# Designing a nanobody against an Mth938-like domain-containing protein

The site on this Mth938-like domain-containing protein mixes hydrophobic side chains with acidic and basic ones across helix, strand and loop. A binder has to cover the greasy parts without stranding charged groups away from water or a partner.

Target sequence: MHIDSYQFGKIVIDGQSYTSDLIVLGDSVQADWWRKQGHSLTVEDLQTILKVKPSILVVGCGASGQMEVPDQTRQILKQHNIQIETFDSYKAVQKFNEFSEAGVNVAAAIHLTC

Starting nanobody: EVQLVESGGGLVQPGGSLTLSCAASGFTFSTYSMAWYRQAPGKKRELVAGISRRGHPAYMDSVKGRFTISRDNAKNSVYLQMNSLRAEDTAVYYCAADPGGRRGSIYWGQGTLVTVSS

The two are predicted to dock like this:
């Protein structure tokens, strides 16, 4: 998986355009990803991540980085041996591509807007 | 039998340098992505750096600019050059081989201890 471009509200992945929040896996995209509490990422929102068990989850917290990732969510991911890194969504796209190109088992959960 | 054998750990002063090596055997090394992880006392193991089978590296921000990962497919080896070492770099460092999205488990080495202390 390669993220070709990201701008506010739009992401292109392997030539396919998306306009809703999503999870990017090594070989697939979970489109239309919705969080129970809009601007707060809880473990219930990450069930696919808990099944796939990447080595690292990169979280795009919106174009300005305003989405919250509570400590409880971080601790539960650590309990499942998943390293979590959070960025604004521009940097998250960059980091996902870097780790993916290096052959790291990386997933991304990306909020496309604010 | 798959083996990953790390070496090069030791005691070093802050600001110092170490080179870690990992010798691989028992699998087709050139088809695997390689990585270094570390585990500090009382903490979970974390990724430090990875390198694709074609030599494209990636680094965690905490080490970028100070550490360099490299590989030599002819020697079945991966290296971590660690410069400007800090106390927070103290950890057991593990070499890992990742099949890169193919079926299979990550192979792990036994680890080498790096202690950064004055």

Structures here are computed rather than measured, as is every verdict on whether a substitution helps or harms binding. Residues are numbered sequentially along each chain, not by an antibody scheme. Every substitution is in the binder, and each variant is compared with the incumbent, the best design so far.

## S52Y

Ser52 lies in CDR2, the second binding loop. The starting design has no reliable pose, so its contacts are unknown. Does S52Y push predicted affinity up or down?

Result: Down. The bulky tyrosine brings no dependable pose, leaving no contacts to explain the loss.

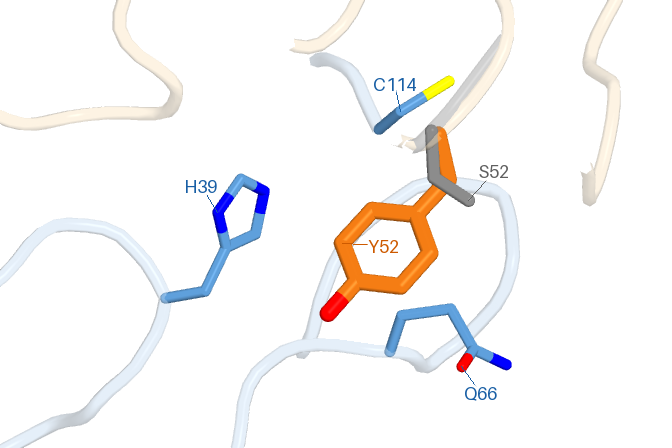
S52Y with target His39, Gln66 and Cys114, the old binder overlaid on the new pose, showing the old side chain in gray, the new in orange and target residues in blue. The close-ups each come from a single predicted structure, whose polar contacts are dashed; the text follows the consensus of the predictions, so the two can differ.

## S52N

Asparagine replaces the hydroxyl of Ser52 with a larger amide. What is the expected effect on binding?

Result: It is expected to diminish. The binder's placement stays uncertain, and serine remains.

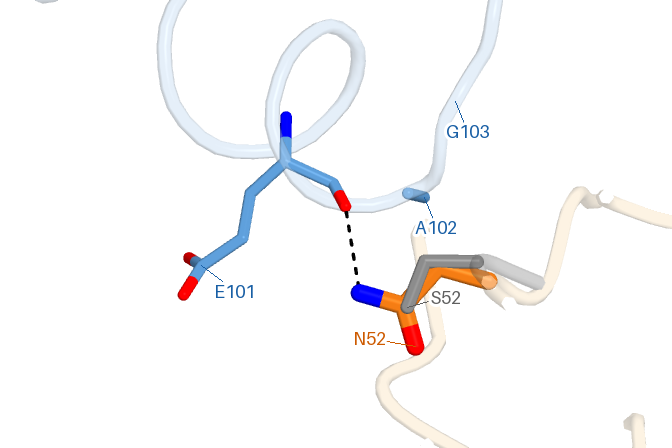
S52N with target Glu101, Ala102 and Gly103.

## G50F and D98H

Suppose Gly50 in CDR2 gains a phenyl ring while Asp98 in CDR3 becomes histidine, giving up its negative charge. What happens to binding?

Result: It is predicted to weaken. No trustworthy pose emerges, and neither substitution can be blamed alone.

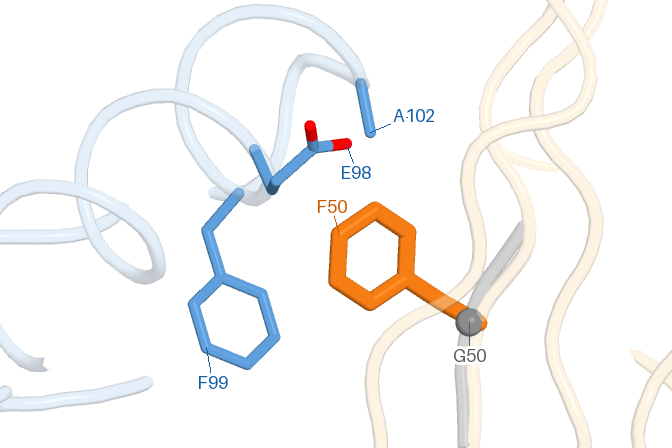
G50F with target Glu98, Phe99 and Ala102, the old binder overlaid on the new pose.

## Y59H

Tyr59 in CDR2, whose partners are unknown, becomes the smaller histidine. Is this an improvement or a regression?

Result: A predicted regression. The model cannot place this variant firmly, so the cause is unclear.

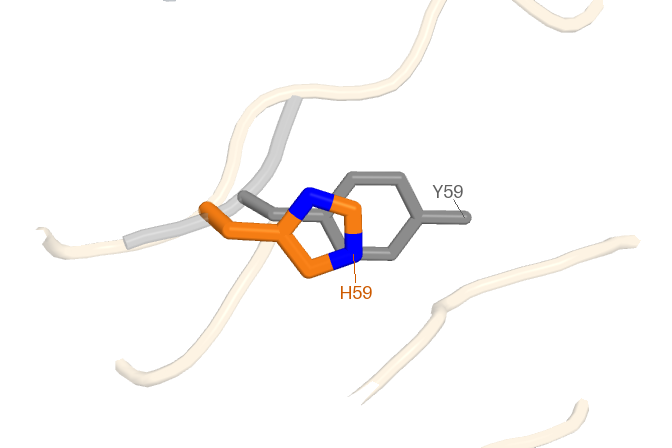
Y59H, with no target residue near enough to draw.

## S52V and I106Q

Assume Ser52 becomes hydrophobic valine and Ile106 in CDR3 becomes polar glutamine. Is binding predicted to drop?

Result: Yes, it is predicted to drop. The pose remains unresolved, and the two effects cannot be separated.

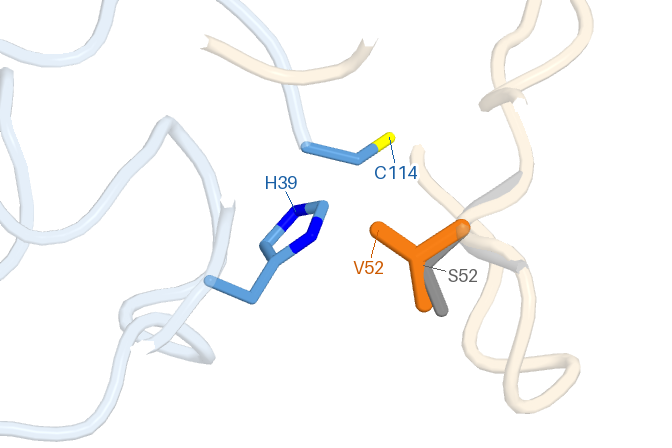
S52V with target His39 and Cys114, the old binder overlaid on the new pose.

## S52V and Y59E

Valine again replaces Ser52, now with an acidic glutamate in place of Tyr59. How well does this variant bind?

Result: Less well than the incumbent, by prediction. No settled pose shows which substitution matters.

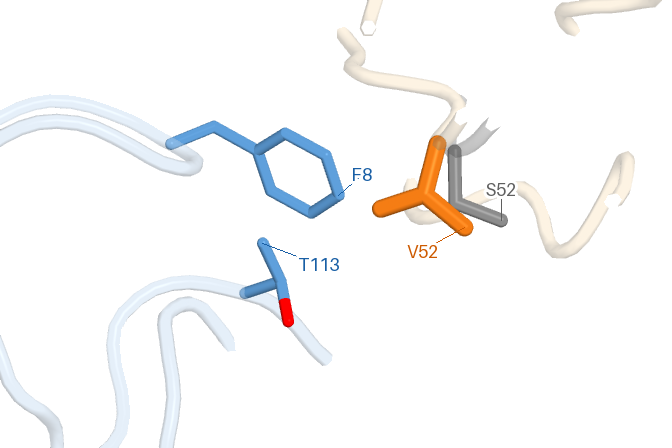
S52V with target Phe8 and Thr113, the old binder overlaid on the new pose.

## Y59N

Tyr59 trades its aromatic ring for a small, neutral amide. Does that move predicted affinity up or down?

Result: Down, again without a reliable pose. Since histidine also fares poorly, tyrosine's large ring may be useful here.

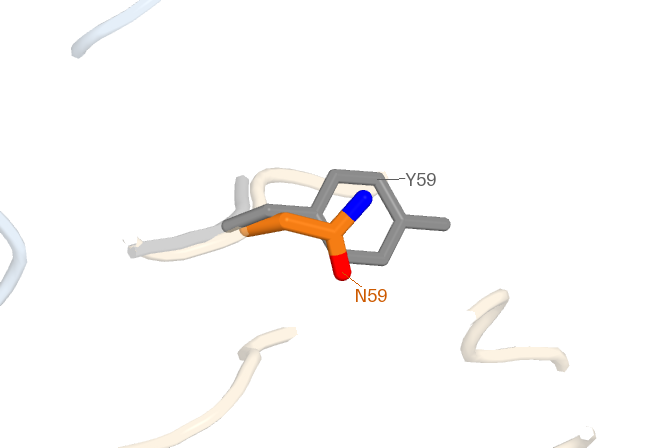
Y59N, the old binder overlaid on the new pose, with no target residue in drawing range.

## H56W

His56 in CDR2 has no established partner, and tryptophan offers a broader, greasier ring system. What effect on binding is expected?

Result: Binding is expected to diminish. The docking is too uncertain to say why, and the starting design remains the incumbent.

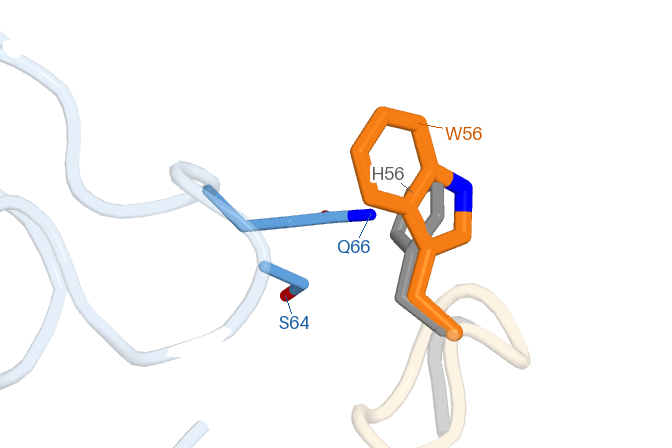
H56W with target Ser64 and Gln66, the old binder overlaid on the new pose.

## P57A

Pro57, also without known contacts, restricts the CDR2 backbone. If alanine takes its place, what happens to binding?

Result: It is predicted to improve, and P57A is carried forward. The binder now has a credible pose, with Ala57 just grazing target Ala102. So light a contact suggests an indirect benefit: removing proline may let CDR2 settle against the end of the target helix.

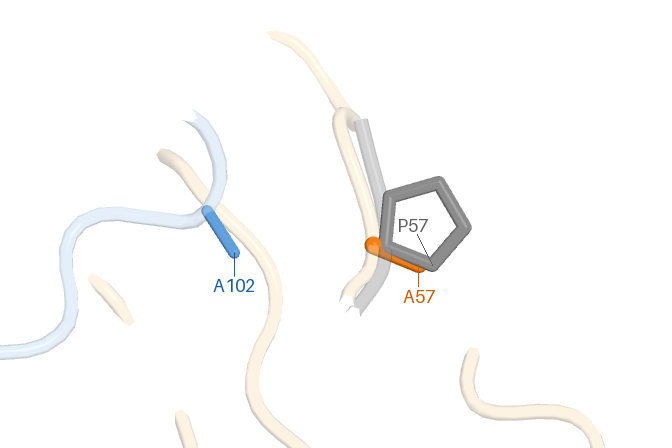
P57A with target Ala102.

## S52N alongside Ala57

In this incumbent, Ser52 rests against target Ala102, and their backbones share a hydrogen bond. Is S52N an improvement or a regression in this setting?

Result: A predicted regression. Asn52 keeps both interactions and adds a hydrogen bond to the backbone of target Glu101, so the contacts do not explain the loss. Every larger residue tried here appears in a losing variant, which hints at limited room.

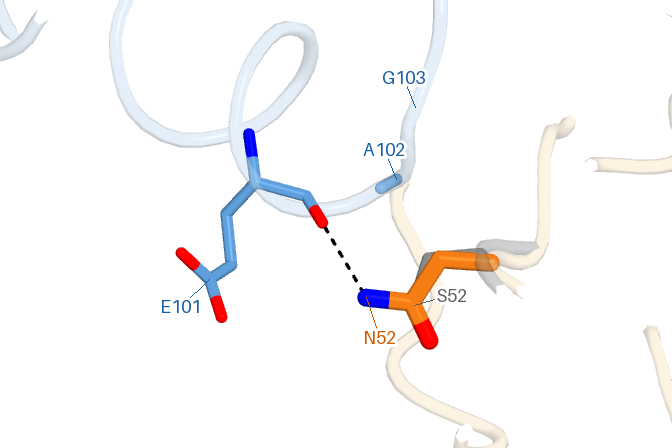
S52N with target Glu101, Ala102 and Gly103.

## G50V

Gly50 makes only glancing contact with target Ala102 and Val104. Assuming valine replaces it, is binding predicted to drop?

Result: Yes, and the pose becomes unreliable. Although those neighbours are hydrophobic, a side chain may obstruct close approach, which would also fit the variant containing G50F.

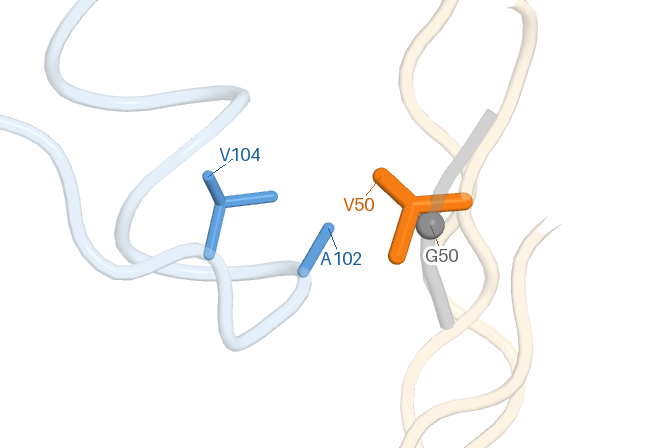
G50V with target Ala102 and Val104.

## S33L

Ser33 in CDR1 sits against target Gly103, in the loop following the helix. With leucine here, how well does the nanobody bind?

Result: Far less well, the computation suggests. The model no longer settles on a pose. Serine probably fits close to the target backbone where leucine cannot.

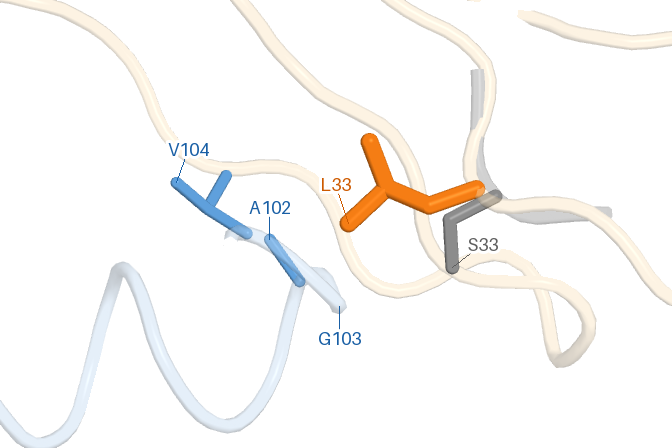
S33L with target Ala102, Gly103 and Val104, the variant overlaid on the earlier pose.

## S105P

Ser105 in CDR3 makes no lasting contact with the target. Does proline push predicted affinity up or down?

Result: Up, by a wide margin, and S105P joins P57A in the incumbent. Pro105 only brushes target Ser55, but framework contacts shift. Binder Met60 meets target Gln83, and binder Asp61 gains a backbone hydrogen bond to target Glu85, bringing their like charges close. Binder Leu47 loses its packing against target Val104. Proline may help by holding CDR3 in a favorable shape.

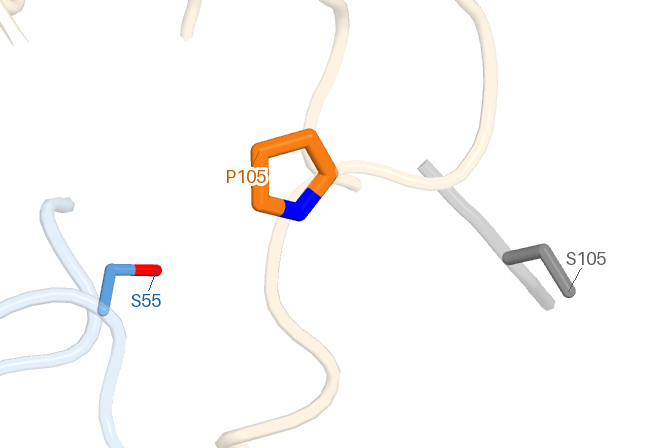
S105P with target Ser55, the old binder overlaid on the new pose.

## G104I

Gly104 in CDR3 lightly touches target Ser55 and Asn105. What is the expected effect of a branched isoleucine here?

Result: Binding is expected to diminish sharply. Ile104 finds no consistent partner, and the framework shift reverses: the Gln83 and Glu85 contacts just gained disappear, while binder Leu47 returns to target Val104. The loop may need a backbone bend that glycine readily allows.

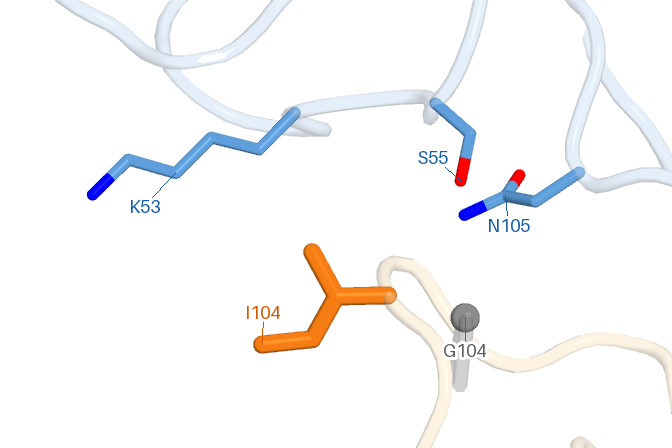
G104I with target Lys53, Ser55 and Asn105.

## P105N

Binder Pro105, which skims target Ser55, becomes the more flexible asparagine. Is this an improvement or a regression over the incumbent?

Result: A large predicted regression, so proline stays. Binder Asn105 holds no steady contact, and the framework contacts revert as with G104I. Both serine and asparagine trail proline, supporting the idea that backbone restraint matters here.

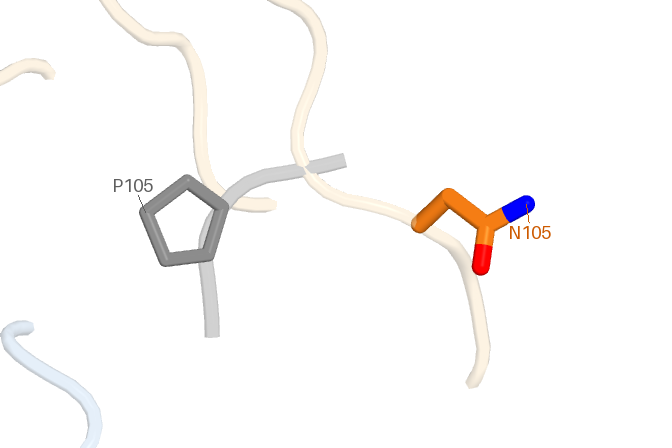
P105N, the old binder overlaid on the new pose, with no target residue close enough to show.

## H56R and R103L

Binder His56 lies against target Glu101 and hydrogen-bonds to it, while Arg103 in CDR3 grazes target Asn105. Assume they become arginine and leucine, respectively. Is binding predicted to drop?

Result: No, it is predicted to rise, and both substitutions are kept. Arg56 lies against Glu101 without the hydrogen bond, and Leu103 still only grazes target Asn105. Arginine may suit its acidic neighbour, but no salt bridge appears, and neither substitution can take sole credit.

Binder Leu47 regains target Val104, while the Met60 contact with Gln83 and the Asp61 contacts with Glu85 disappear. The same exchange accompanies two heavy losses, so it cannot by itself explain the ranking.

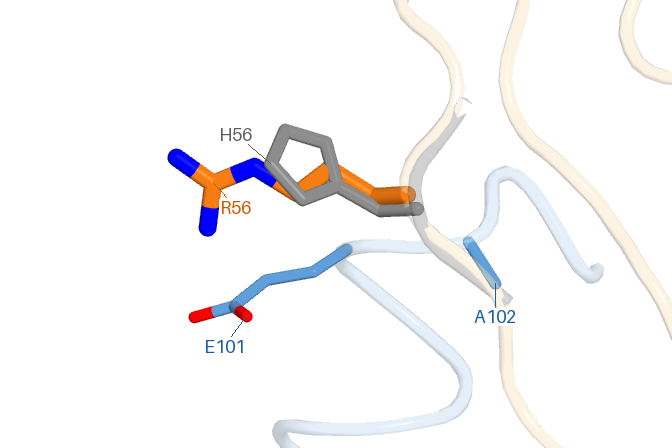
H56R with target Glu101 and Ala102.

## The design with H56R, P57A, R103L and S105P

The best design overall carries these four substitutions and is predicted to bind far better than the start, with a confidently modelled interface.

Final sequence: EVQLVESGGGLVQPGGSLTLSCAASGFTFSTYSMAWYRQAPGKKRELVAGISRRGRAAYMDSVKGRFTISRDNAKNSVYLQMNSLRAEDTAVYYCAADPGGRLGPIYWGQGTLVTVSS

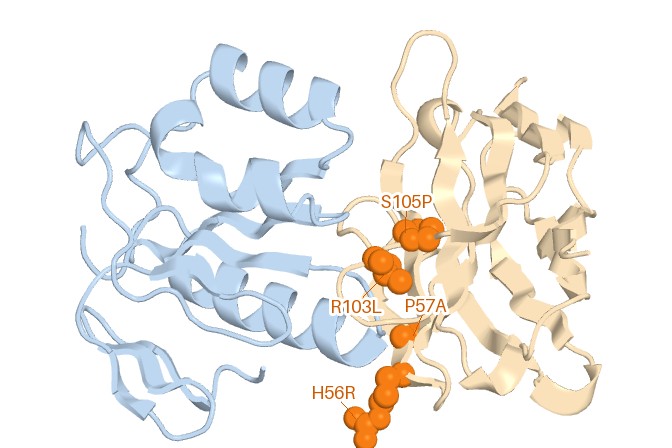
The whole final complex, with the target pale blue, the binder pale orange and side chains that differ from the start as orange spheres.

## What this target wants from a binder

The predictions favor small binder residues where the target helix turns into a loop. Ser52 pairs its backbone with target Ala102, Ser33 fits against target Gly103, and position 50 does best as glycine.

In the model, hydrophobic side chains cover the neighbouring surface. Binder Leu47, Ala58 and Met60 surround target Phe99, with Leu47 also reaching target Val104 and Met60 target Ile56. Backbone hydrogen bonds link binder Leu47 to target Gln83 and binder Tyr59 to target Lys95.

Complementary charges complete the interface. Binder Asp61 forms salt bridges with target Lys91 and Lys95, binder Lys64 with target Glu98 despite nearby Lys95, and binder Arg102 with target Asp27, though no variant tests these pairs. Arg56, against target Glu101, is favored in combination with Leu103.

The predictions also favor alanine over proline at binder position 57, and glycine followed by proline at 104 and 105, probably for loop shape. They argue against adding bulk at 33, 50, 52 or 104, placing tryptophan at 56, shrinking Tyr59, or assuming that an extra hydrogen bond makes a better design.